The surface of bacterial desulfoferrodoxin that this minibinder covers is a patch of β-strands and their adjoining loops, where hydrophobic side chains lie among charged ones. The binder, 68 residues long, meets it mainly with three strands of its own.

Target sequence: MRKFYLCKKCGNVVSLLVNGQGTLSCCGEPMEELTANTVDAAVEKHVPSYDVRDNKIVVKVGEVMHPMDEDHYINFVALEYDDTIDIHNFKPGDDPFWIFDYQEGATIYAYCNKHGLWKVDIN

Starting binder sequence: GLEDEEFEAVMDWDGIYVFFSPRYIIVIFVRDGRIDVESSDSNGVPVYEDAERVAMRLLREAERARRR

The predicted pose of the binder on its target:
């Protein structure tokens, strides 16, 4: 399972390709590990919603559309399965949806730059 | 091509419509009196021929079904 880390000063979000057990720092301080689904914010706008059809996964963030403003938007969605993570980055003004190829047992992530990391497992 | 395929509506979300067929994907954006269409094969390669015609038919059918 991939871990994501945040620098609260600059907004950098990173993940390690290889975990050497060191401490990640950015802007002079340790980075914070993001824990999915723990921020007290609107679940209906943040937890990714999905539909599986014709060997595709249609993902939208969330059941109610999240804002995509310059200072407040869904920065990325990701599909994690087995040893792979497939990431799609958004820009402000994009619509927060994406279509992945279906992967059994995958996890979908969405990251909001104000309200953190969110996830849902594919059933 | 696109006009020979049977599409299934997959998403209707805040003015965004997604339709799938075995070989193609059509996405329709309906906002502020404007309609924009993106269509591709299942590998993401853009398909332009008949895209607007097929998309308009699908949108009308989806809207009619919602109204009954």
């Amino acid at each position: 399972m991939r871990k994501f880390y945040l620098c609260k000063k600059c907004g950098n979000v990173v993940s390690l390709l290889v975990n050497g057990q060191g401490t990640l720092s950015c802007c002079g301080e340790p980075m914070e590990e993001l824990t999915a689904n723990t921020v007290d914010a609107a679940v209906e706008k943040h937890v990714p919603s999905y539909d599986v059809r014709d060997n595709k996964i249609v993902v939208k963030v969330g059941e109610v559309m999240h804002p995509m403003d310059e200072d407040h938007y869904i920065n990325f969605v990701a599909l994690e399965y087995d040893d792979t993570i497939d990431i799609h980055n958004f820009k402000p003004g994009d619509d927060p949806f994406w279509i992945f190829d279906y992967q059994e047992g995958a996890t979908i992530y969405a990251y909001c730059n104000k309200h953190g990391l969110w996830k849902v497992d594919i059933n | 091509g696109l006009e020979d395929e049977e599409f299934e509506a997959v998403m209707d979300w805040d003015g965004i419509y997604v339709f799938f067929s075995p070989r193609y994907i059509i996405v329709i954006f309906v906002r502020d009196g404007r309609i924009d269409v993106e269509s591709s094969d299942s590998n993401g390669v853009p398909v332009y021929e008949d895209a607007e015609r097929v998309a308009m038919r699908l949108l009308r059918e989806a809207e009619r079904a919602r109204r009954r």

On the binder's first strand, Glu8, Val10, Met11 and Trp13 run along the target from its Arg53 to its Met65. From the second strand, Ile16 meets the target's Asp95 and Phe97, while Phe20 lies over its Val58 and Ile99. The third strand brings Val27 and Phe29 against target Phe97 and pairs Arg31 with target Asp95. All structures and changes in binding described here come from computation, not from measurement. Each mutant is made from, and compared with, the best design so far, called the current lead.

The first change, A9L, enlarges a first-strand alanine that only grazes target Arg53. The mutant is predicted to bind better and becomes the current lead. Leu9 makes no more than the same glancing contact, so the contacts do not explain the gain. Leucine generally suits a β-strand better than alanine does, and it may steady the binder's own sheet.

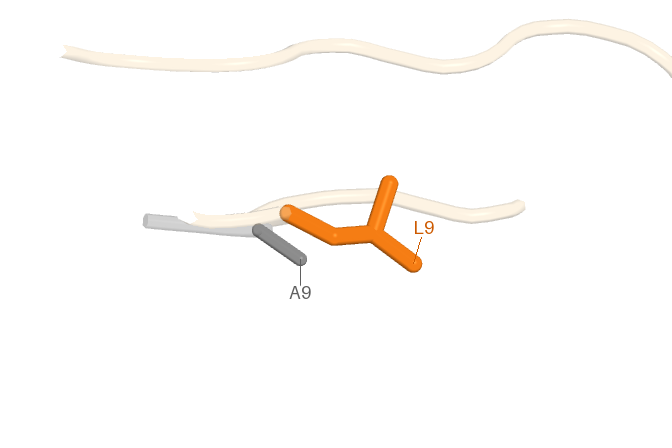
The A9L site, with the old side chain in gray and the new one in orange; target residues, blue in other close-ups, are too distant to be drawn. Here and below, any dashes link polar atoms that lie close in one sampled model; the discussion ignores those that don't recur across predictions.

S21T adds a methyl group to a second-strand serine that just brushes target Asp54. Predicted binding is essentially unchanged, and the current lead keeps its serine. Thr21 touches Asp54 just as lightly. Binder Val10 now reaches target Asp51 and binder Pro22 reaches target Asp54, which shows that added contacts need not improve a design.

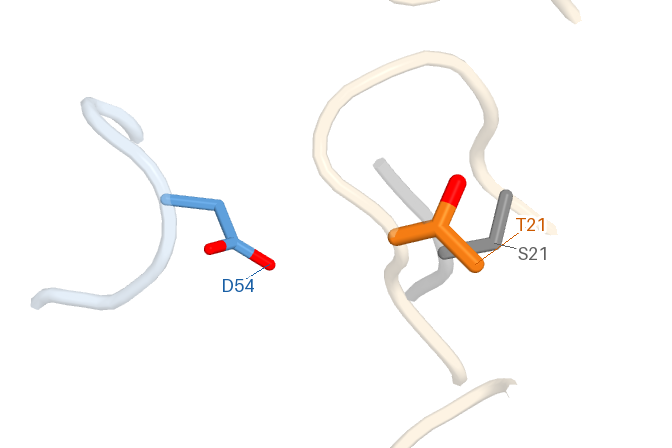
S21T beside target Asp54.

F20Q puts a polar amide in place of a second-strand ring that rests against target Arg53, Asp54, Lys56, Val58 and Ile99. The calculation strongly disfavors this mutant and can no longer place it reliably on the target. The valine, the isoleucine and the hydrocarbon stems of the arginine and lysine offer a largely nonpolar surface, which glutamine probably covers poorly.

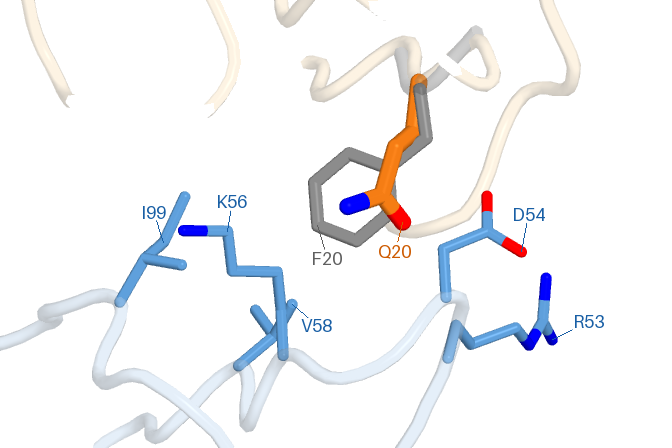
F20Q laid onto the earlier design's pose, with target Arg53, Asp54, Lys56, Val58 and Ile99.

In the loop between the binder's first two strands, D14P replaces an aspartate that leans on target Met65. Predicted binding is much weaker. Pro14 has no lasting contact with the target, and neighboring Trp13 loses its hydrogen bond to the backbone of target Glu63, although binder Ile25 gains contact with target Lys56 and Ile99. Proline restricts the backbone and lacks an amide hydrogen, so it may reshape the turn that positions the tryptophan.

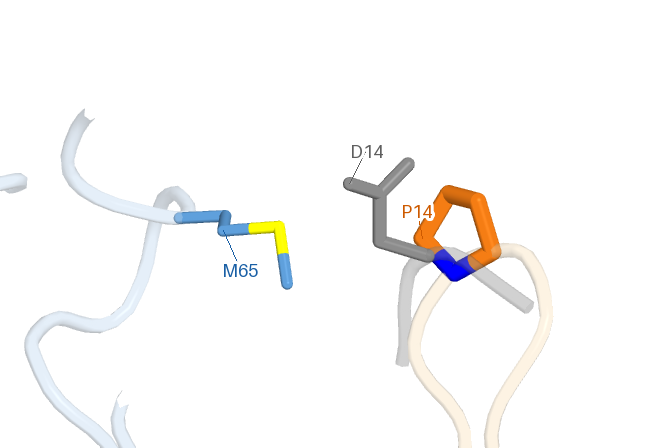
D14P next to target Met65.

F29L trades a third-strand ring, which lies against target Phe97, for a smaller aliphatic side chain. This mutant is predicted to bind about as well as the current lead and is not carried forward. Leu29 gives up Phe97 and only skims target Asp95. The contact between the rings thus seems dispensable, perhaps because other binder residues also cover Phe97.

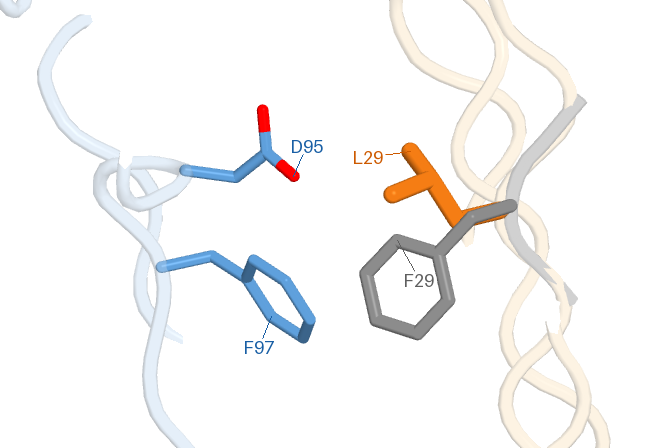
F29L with target Asp95 and Phe97.

I16Q introduces an amide on the second strand, where isoleucine sits against target Asp95 and Phe97. The result is far weaker predicted binding, with no dependable arrangement of the complex. A likely reason is that glutamine would have to shed water to lie against the phenyl ring, which offers little hydrogen bonding in return.

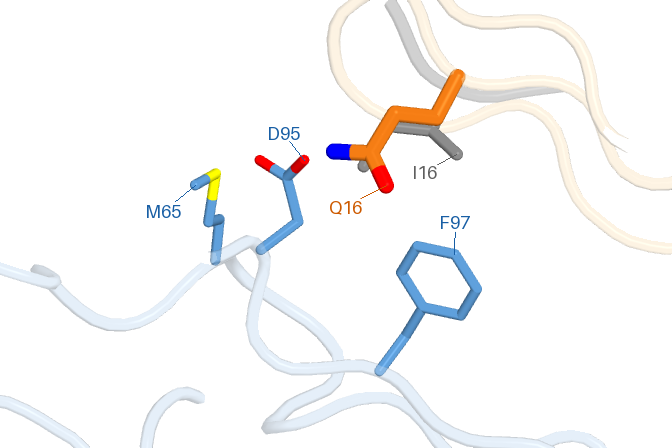
I16Q among target Met65, Asp95 and Phe97.

R31N changes the third-strand arginine that forms a salt bridge with target Asp95. The mutant is predicted to bind worse. Asn31 makes no persistent contact with the target, presumably because it has neither the length to reach the aspartate nor the charge to attract it.

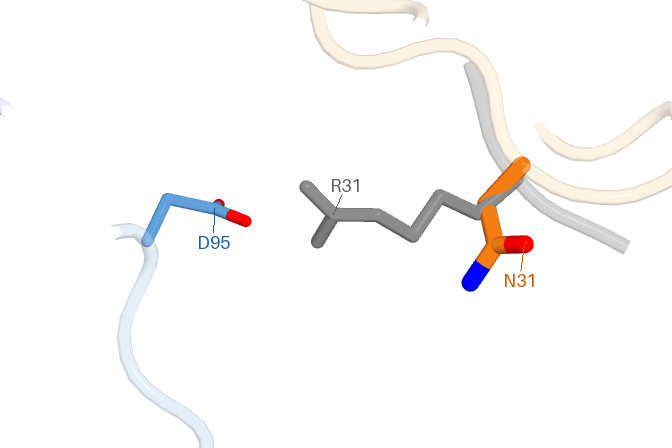
R31N and target Asp95.

M11A+I16W shrinks one binder side chain and enlarges another. Met11 touches target Val58, Lys60 and Phe97, while Ile16 touches target Asp95 and Phe97. The pair is heavily disfavored by the calculation, which finds no convincing way to dock it. Alanine may leave a hollow and tryptophan may crowd its surroundings, but the two effects cannot be separated here.

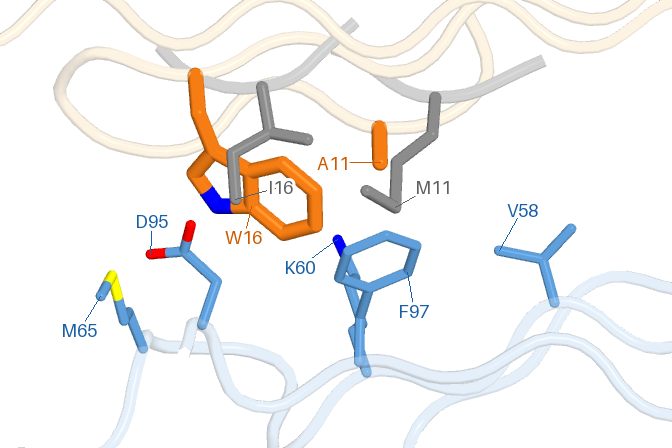
M11A+I16W with target Val58, Lys60, Met65, Asp95 and Phe97.

I25W places a large ring on the third strand, where isoleucine makes only faint contact with target Lys56 and Ile99. Binding is predicted to be weaker. Trp25 does settle against target Lys56, Val58 and Ile99, but binder Phe20 loses those very residues. The tryptophan appears to displace a neighbor instead of covering fresh surface.

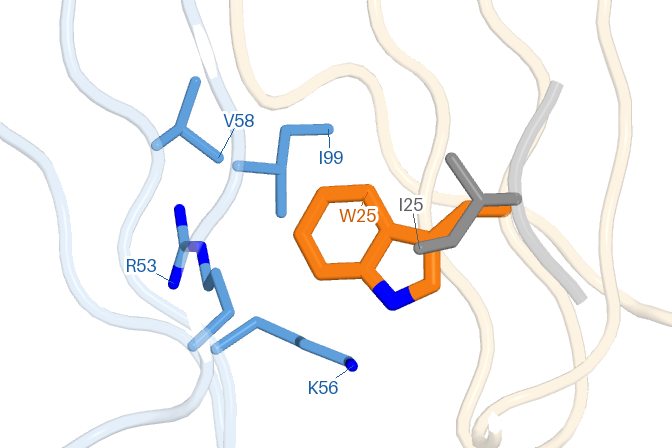
I25W near target Arg53, Lys56, Val58 and Ile99.

R31W exchanges the arginine paired with target Asp95 for a bulky, uncharged aromatic residue. This mutant is predicted to bind much worse, and its position on the target becomes uncertain. Asparagine also removes the charge, at a smaller cost, so the ring probably adds a problem of fit to the loss of the salt bridge.

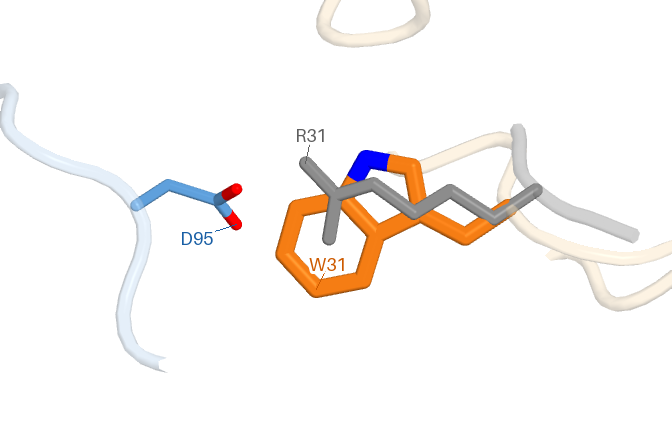
R31W superimposed on the earlier design's pose, beside target Asp95.

With I16S, a small hydroxyl side chain replaces the isoleucine that contacts target Asp95 and Phe97. Predicted binding falls sharply, and no trustworthy model of the complex emerges. Serine and glutamine differ in size but fare alike, which suggests that both lack the nonpolar fit isoleucine provides.

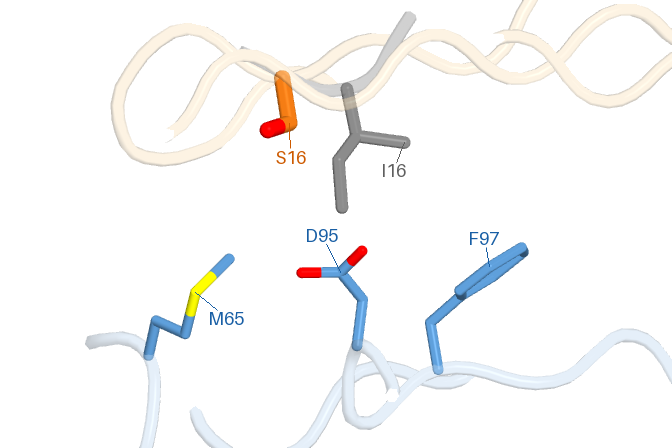
I16S with target Met65, Asp95 and Phe97.

V10K+S42F alters a first-strand valine that rests on target Arg53 and a loop serine whose backbone hydrogen-bonds to target Lys56. The calculation disfavors the combination by a wide margin and leaves its binding mode unresolved. A lysine beside Arg53 could bring charge repulsion, though the phenylalanine may also contribute.

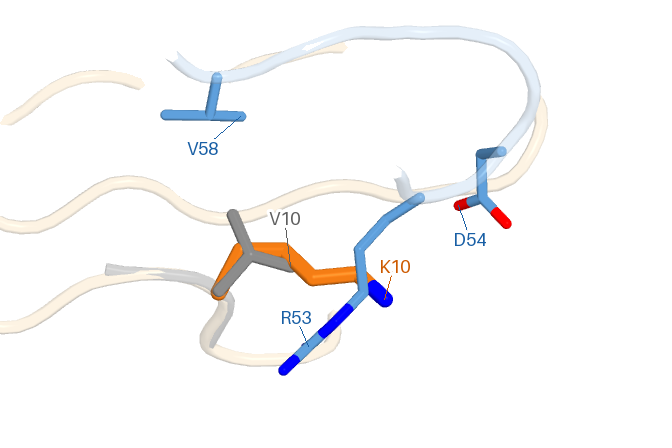
V10K laid onto the earlier design's pose, with target Arg53, Asp54 and Val58.

F29Y+D50G adds a hydroxyl to the binder ring that meets target Phe97 and removes a binder loop aspartate that has no regular target contact. Predicted binding is stronger, and both changes join A9L in the current lead. Tyr29 still lies against Phe97, and Gly50 still does not engage the target, so the contacts offer no explanation. Tyrosine might suit a partly exposed site, or glycine might relax the loop, but neither change can be credited alone.

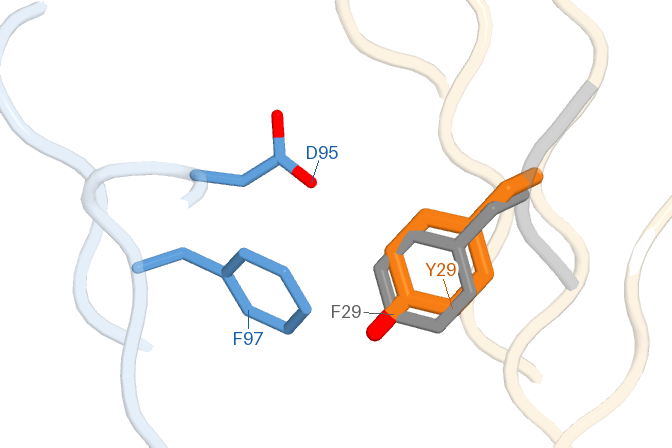
F29Y beside target Asp95 and Phe97.

R31V substitutes a short, strand-favoring residue for the arginine that bridges to target Asp95. It is disfavored by the calculation. Like asparagine, Val31 holds no stable contact with the target, and any benefit to the strand apparently fails to repay the missing charge pair.

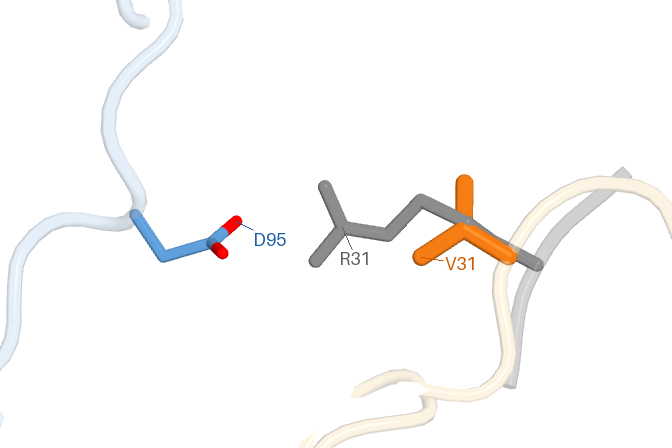
R31V and target Asp95.

F20L puts a smaller, still nonpolar side chain where the ring spans target Arg53, Asp54, Lys56, Val58 and Ile99. The mutant is predicted to bind far better and takes over as the current lead. Leu20 itself keeps only Arg53 and Lys56, but binder Val10 now meets target Asp51 and binder Val18 meets target Val58. Removing the rigid ring may let the binder's sheet settle closer. Set beside F20Q, this suggests that the position benefits from less bulk provided it stays hydrophobic.

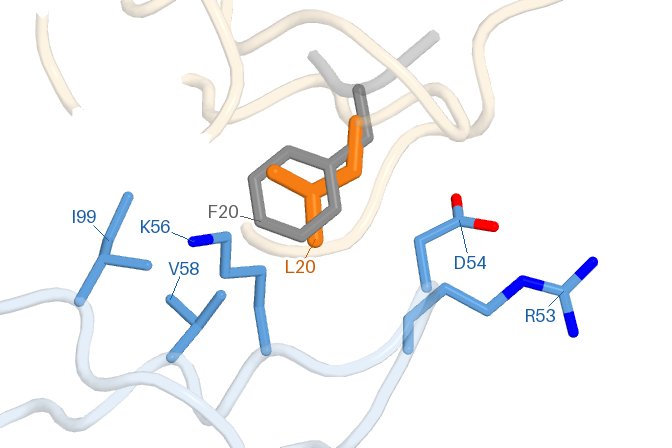
F20L among target Arg53, Asp54, Lys56, Val58 and Ile99.

W13I+R31E changes the first and third strands together. Trp13 nestles against target Lys60, Val61, Met65 and Pro96 and hydrogen-bonds to the backbone of target Gly62 and Glu63, while Arg31 pairs with target Asp95. Predicted binding is far weaker, with no well-defined bound structure. Isoleucine lacks the breadth and the hydrogen-bond donor of the indole ring, and glutamate would be expected to repel Asp95. Either or both could be responsible.

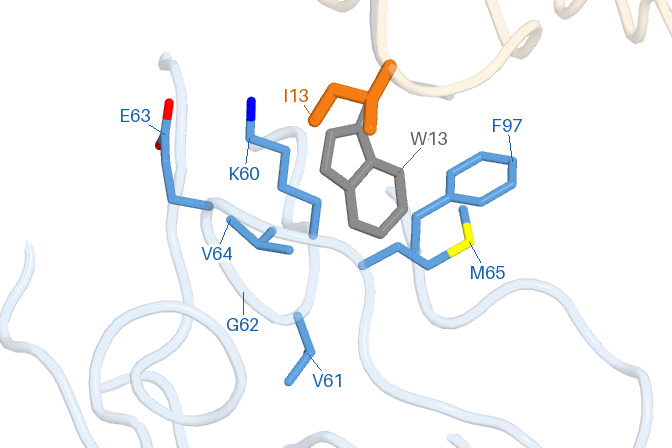
W13I overlaid on the earlier design's pose, with target Lys60 through Met65 and Phe97.

S42L alters the loop serine that holds target Lys56 through a backbone hydrogen bond. This mutant is predicted to bind worse. Leu42 keeps the bond and adds packing against the lysine, but binder Val10 loses target Asp51 and Val58, and binder Val18 also loses Val58. Extra bulk in this loop may prop the sheet away from the target.

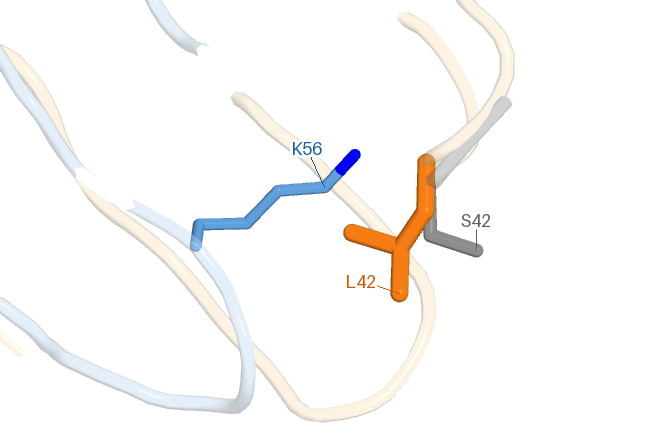
S42L next to target Lys56.

I16L moves a single branch in the side chain that sits on target Asp95 and Phe97. The calculation strongly disfavors it. Leu16 touches the same residues, yet binder Val10 loses target Asp51 and Val58, and binder Met11 also comes off Val58. Hydrophobicity alone is evidently insufficient here. Isoleucine branches right beside the backbone, and that shape probably helps seat the neighboring strand.

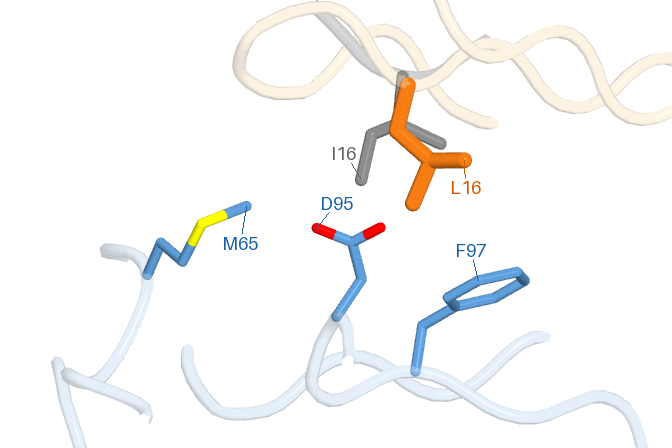
I16L with target Met65, Asp95 and Phe97.

E8Q+W13E neutralizes the glutamate that forms a salt bridge with target Arg53. It also puts an acid in place of the tryptophan that contacts target Lys60, Val61, Met65 and Pro96 and the backbone of target Gly62 and Glu63. The mutant is predicted to bind much worse. Gln8 hydrogen-bonds to Arg53, while Glu13 retains only Met65. Binder Asp14 leaves Met65 and comes near the like charge of target Asp95, and binder Val10 and Val18 lose target Asp51 and Val58, respectively. Losing the indole is a plausible cause, but its share cannot be separated from that of the salt bridge.

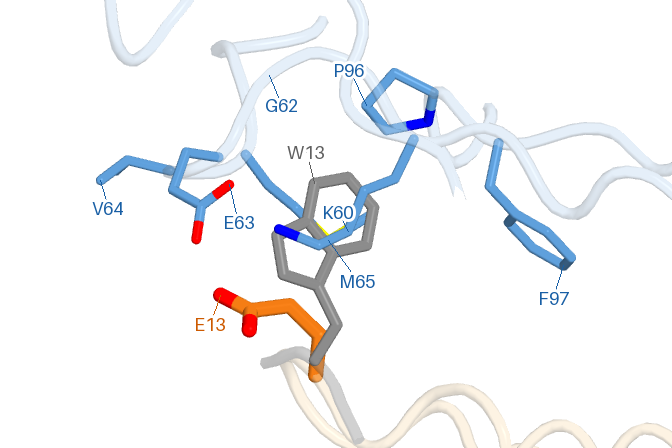
W13E with target Lys60, Gly62 through Met65, Pro96 and Phe97.

The best design overall carries A9L+F20L+F29Y+D50G. It is predicted to bind far better than the starting binder, and its interface is modelled with confidence.

Final binder sequence: GLEDEEFELVMDWDGIYVFLSPRYIIVIYVRDGRIDVESSDSNGVPVYEGAERVAMRLLREAERARRR

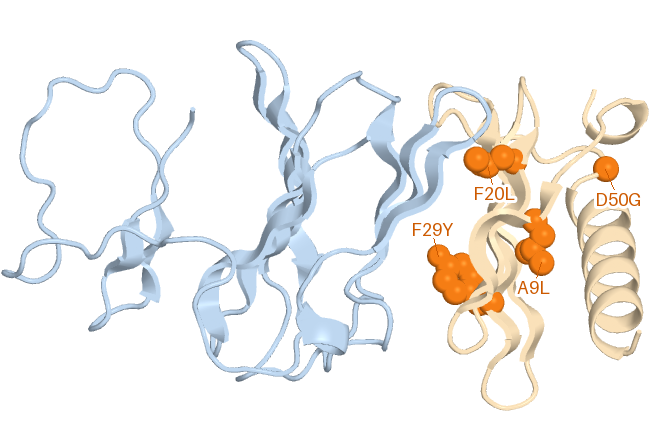
The whole final complex, with the target in pale blue, the binder in pale orange and the side chains that differ from the start as orange spheres.

Against this target, the predictions favor a closely fitting, largely nonpolar sheet over its Val58, Phe97 and Ile99, supplied by binder Val10, Met11, Ile16, Val18, Ile25, Val27 and Tyr29. Binder position 16 prefers isoleucine to every alternative tried, even leucine. Position 20, against target Arg53 and Lys56, does best with a medium-sized hydrophobic residue, leucine. Position 29 is more forgiving, accepting phenylalanine, leucine or, alongside D50G, tyrosine.

Around that core, the calculation favors an arginine at binder position 31 to pair with target Asp95. It also supports keeping binder Trp13 against the target loop from Val61 to Met65 and binder Glu8 opposite target Arg53, although these two, like Val10 and Met11, are changed only in combinations. The changes to avoid are polar side chains at binder positions 16 and 20, proline at 14, loss of the positive charge at 31, and added bulk at 25 or 42, where a local gain in contact is predicted to cost packing elsewhere on the sheet.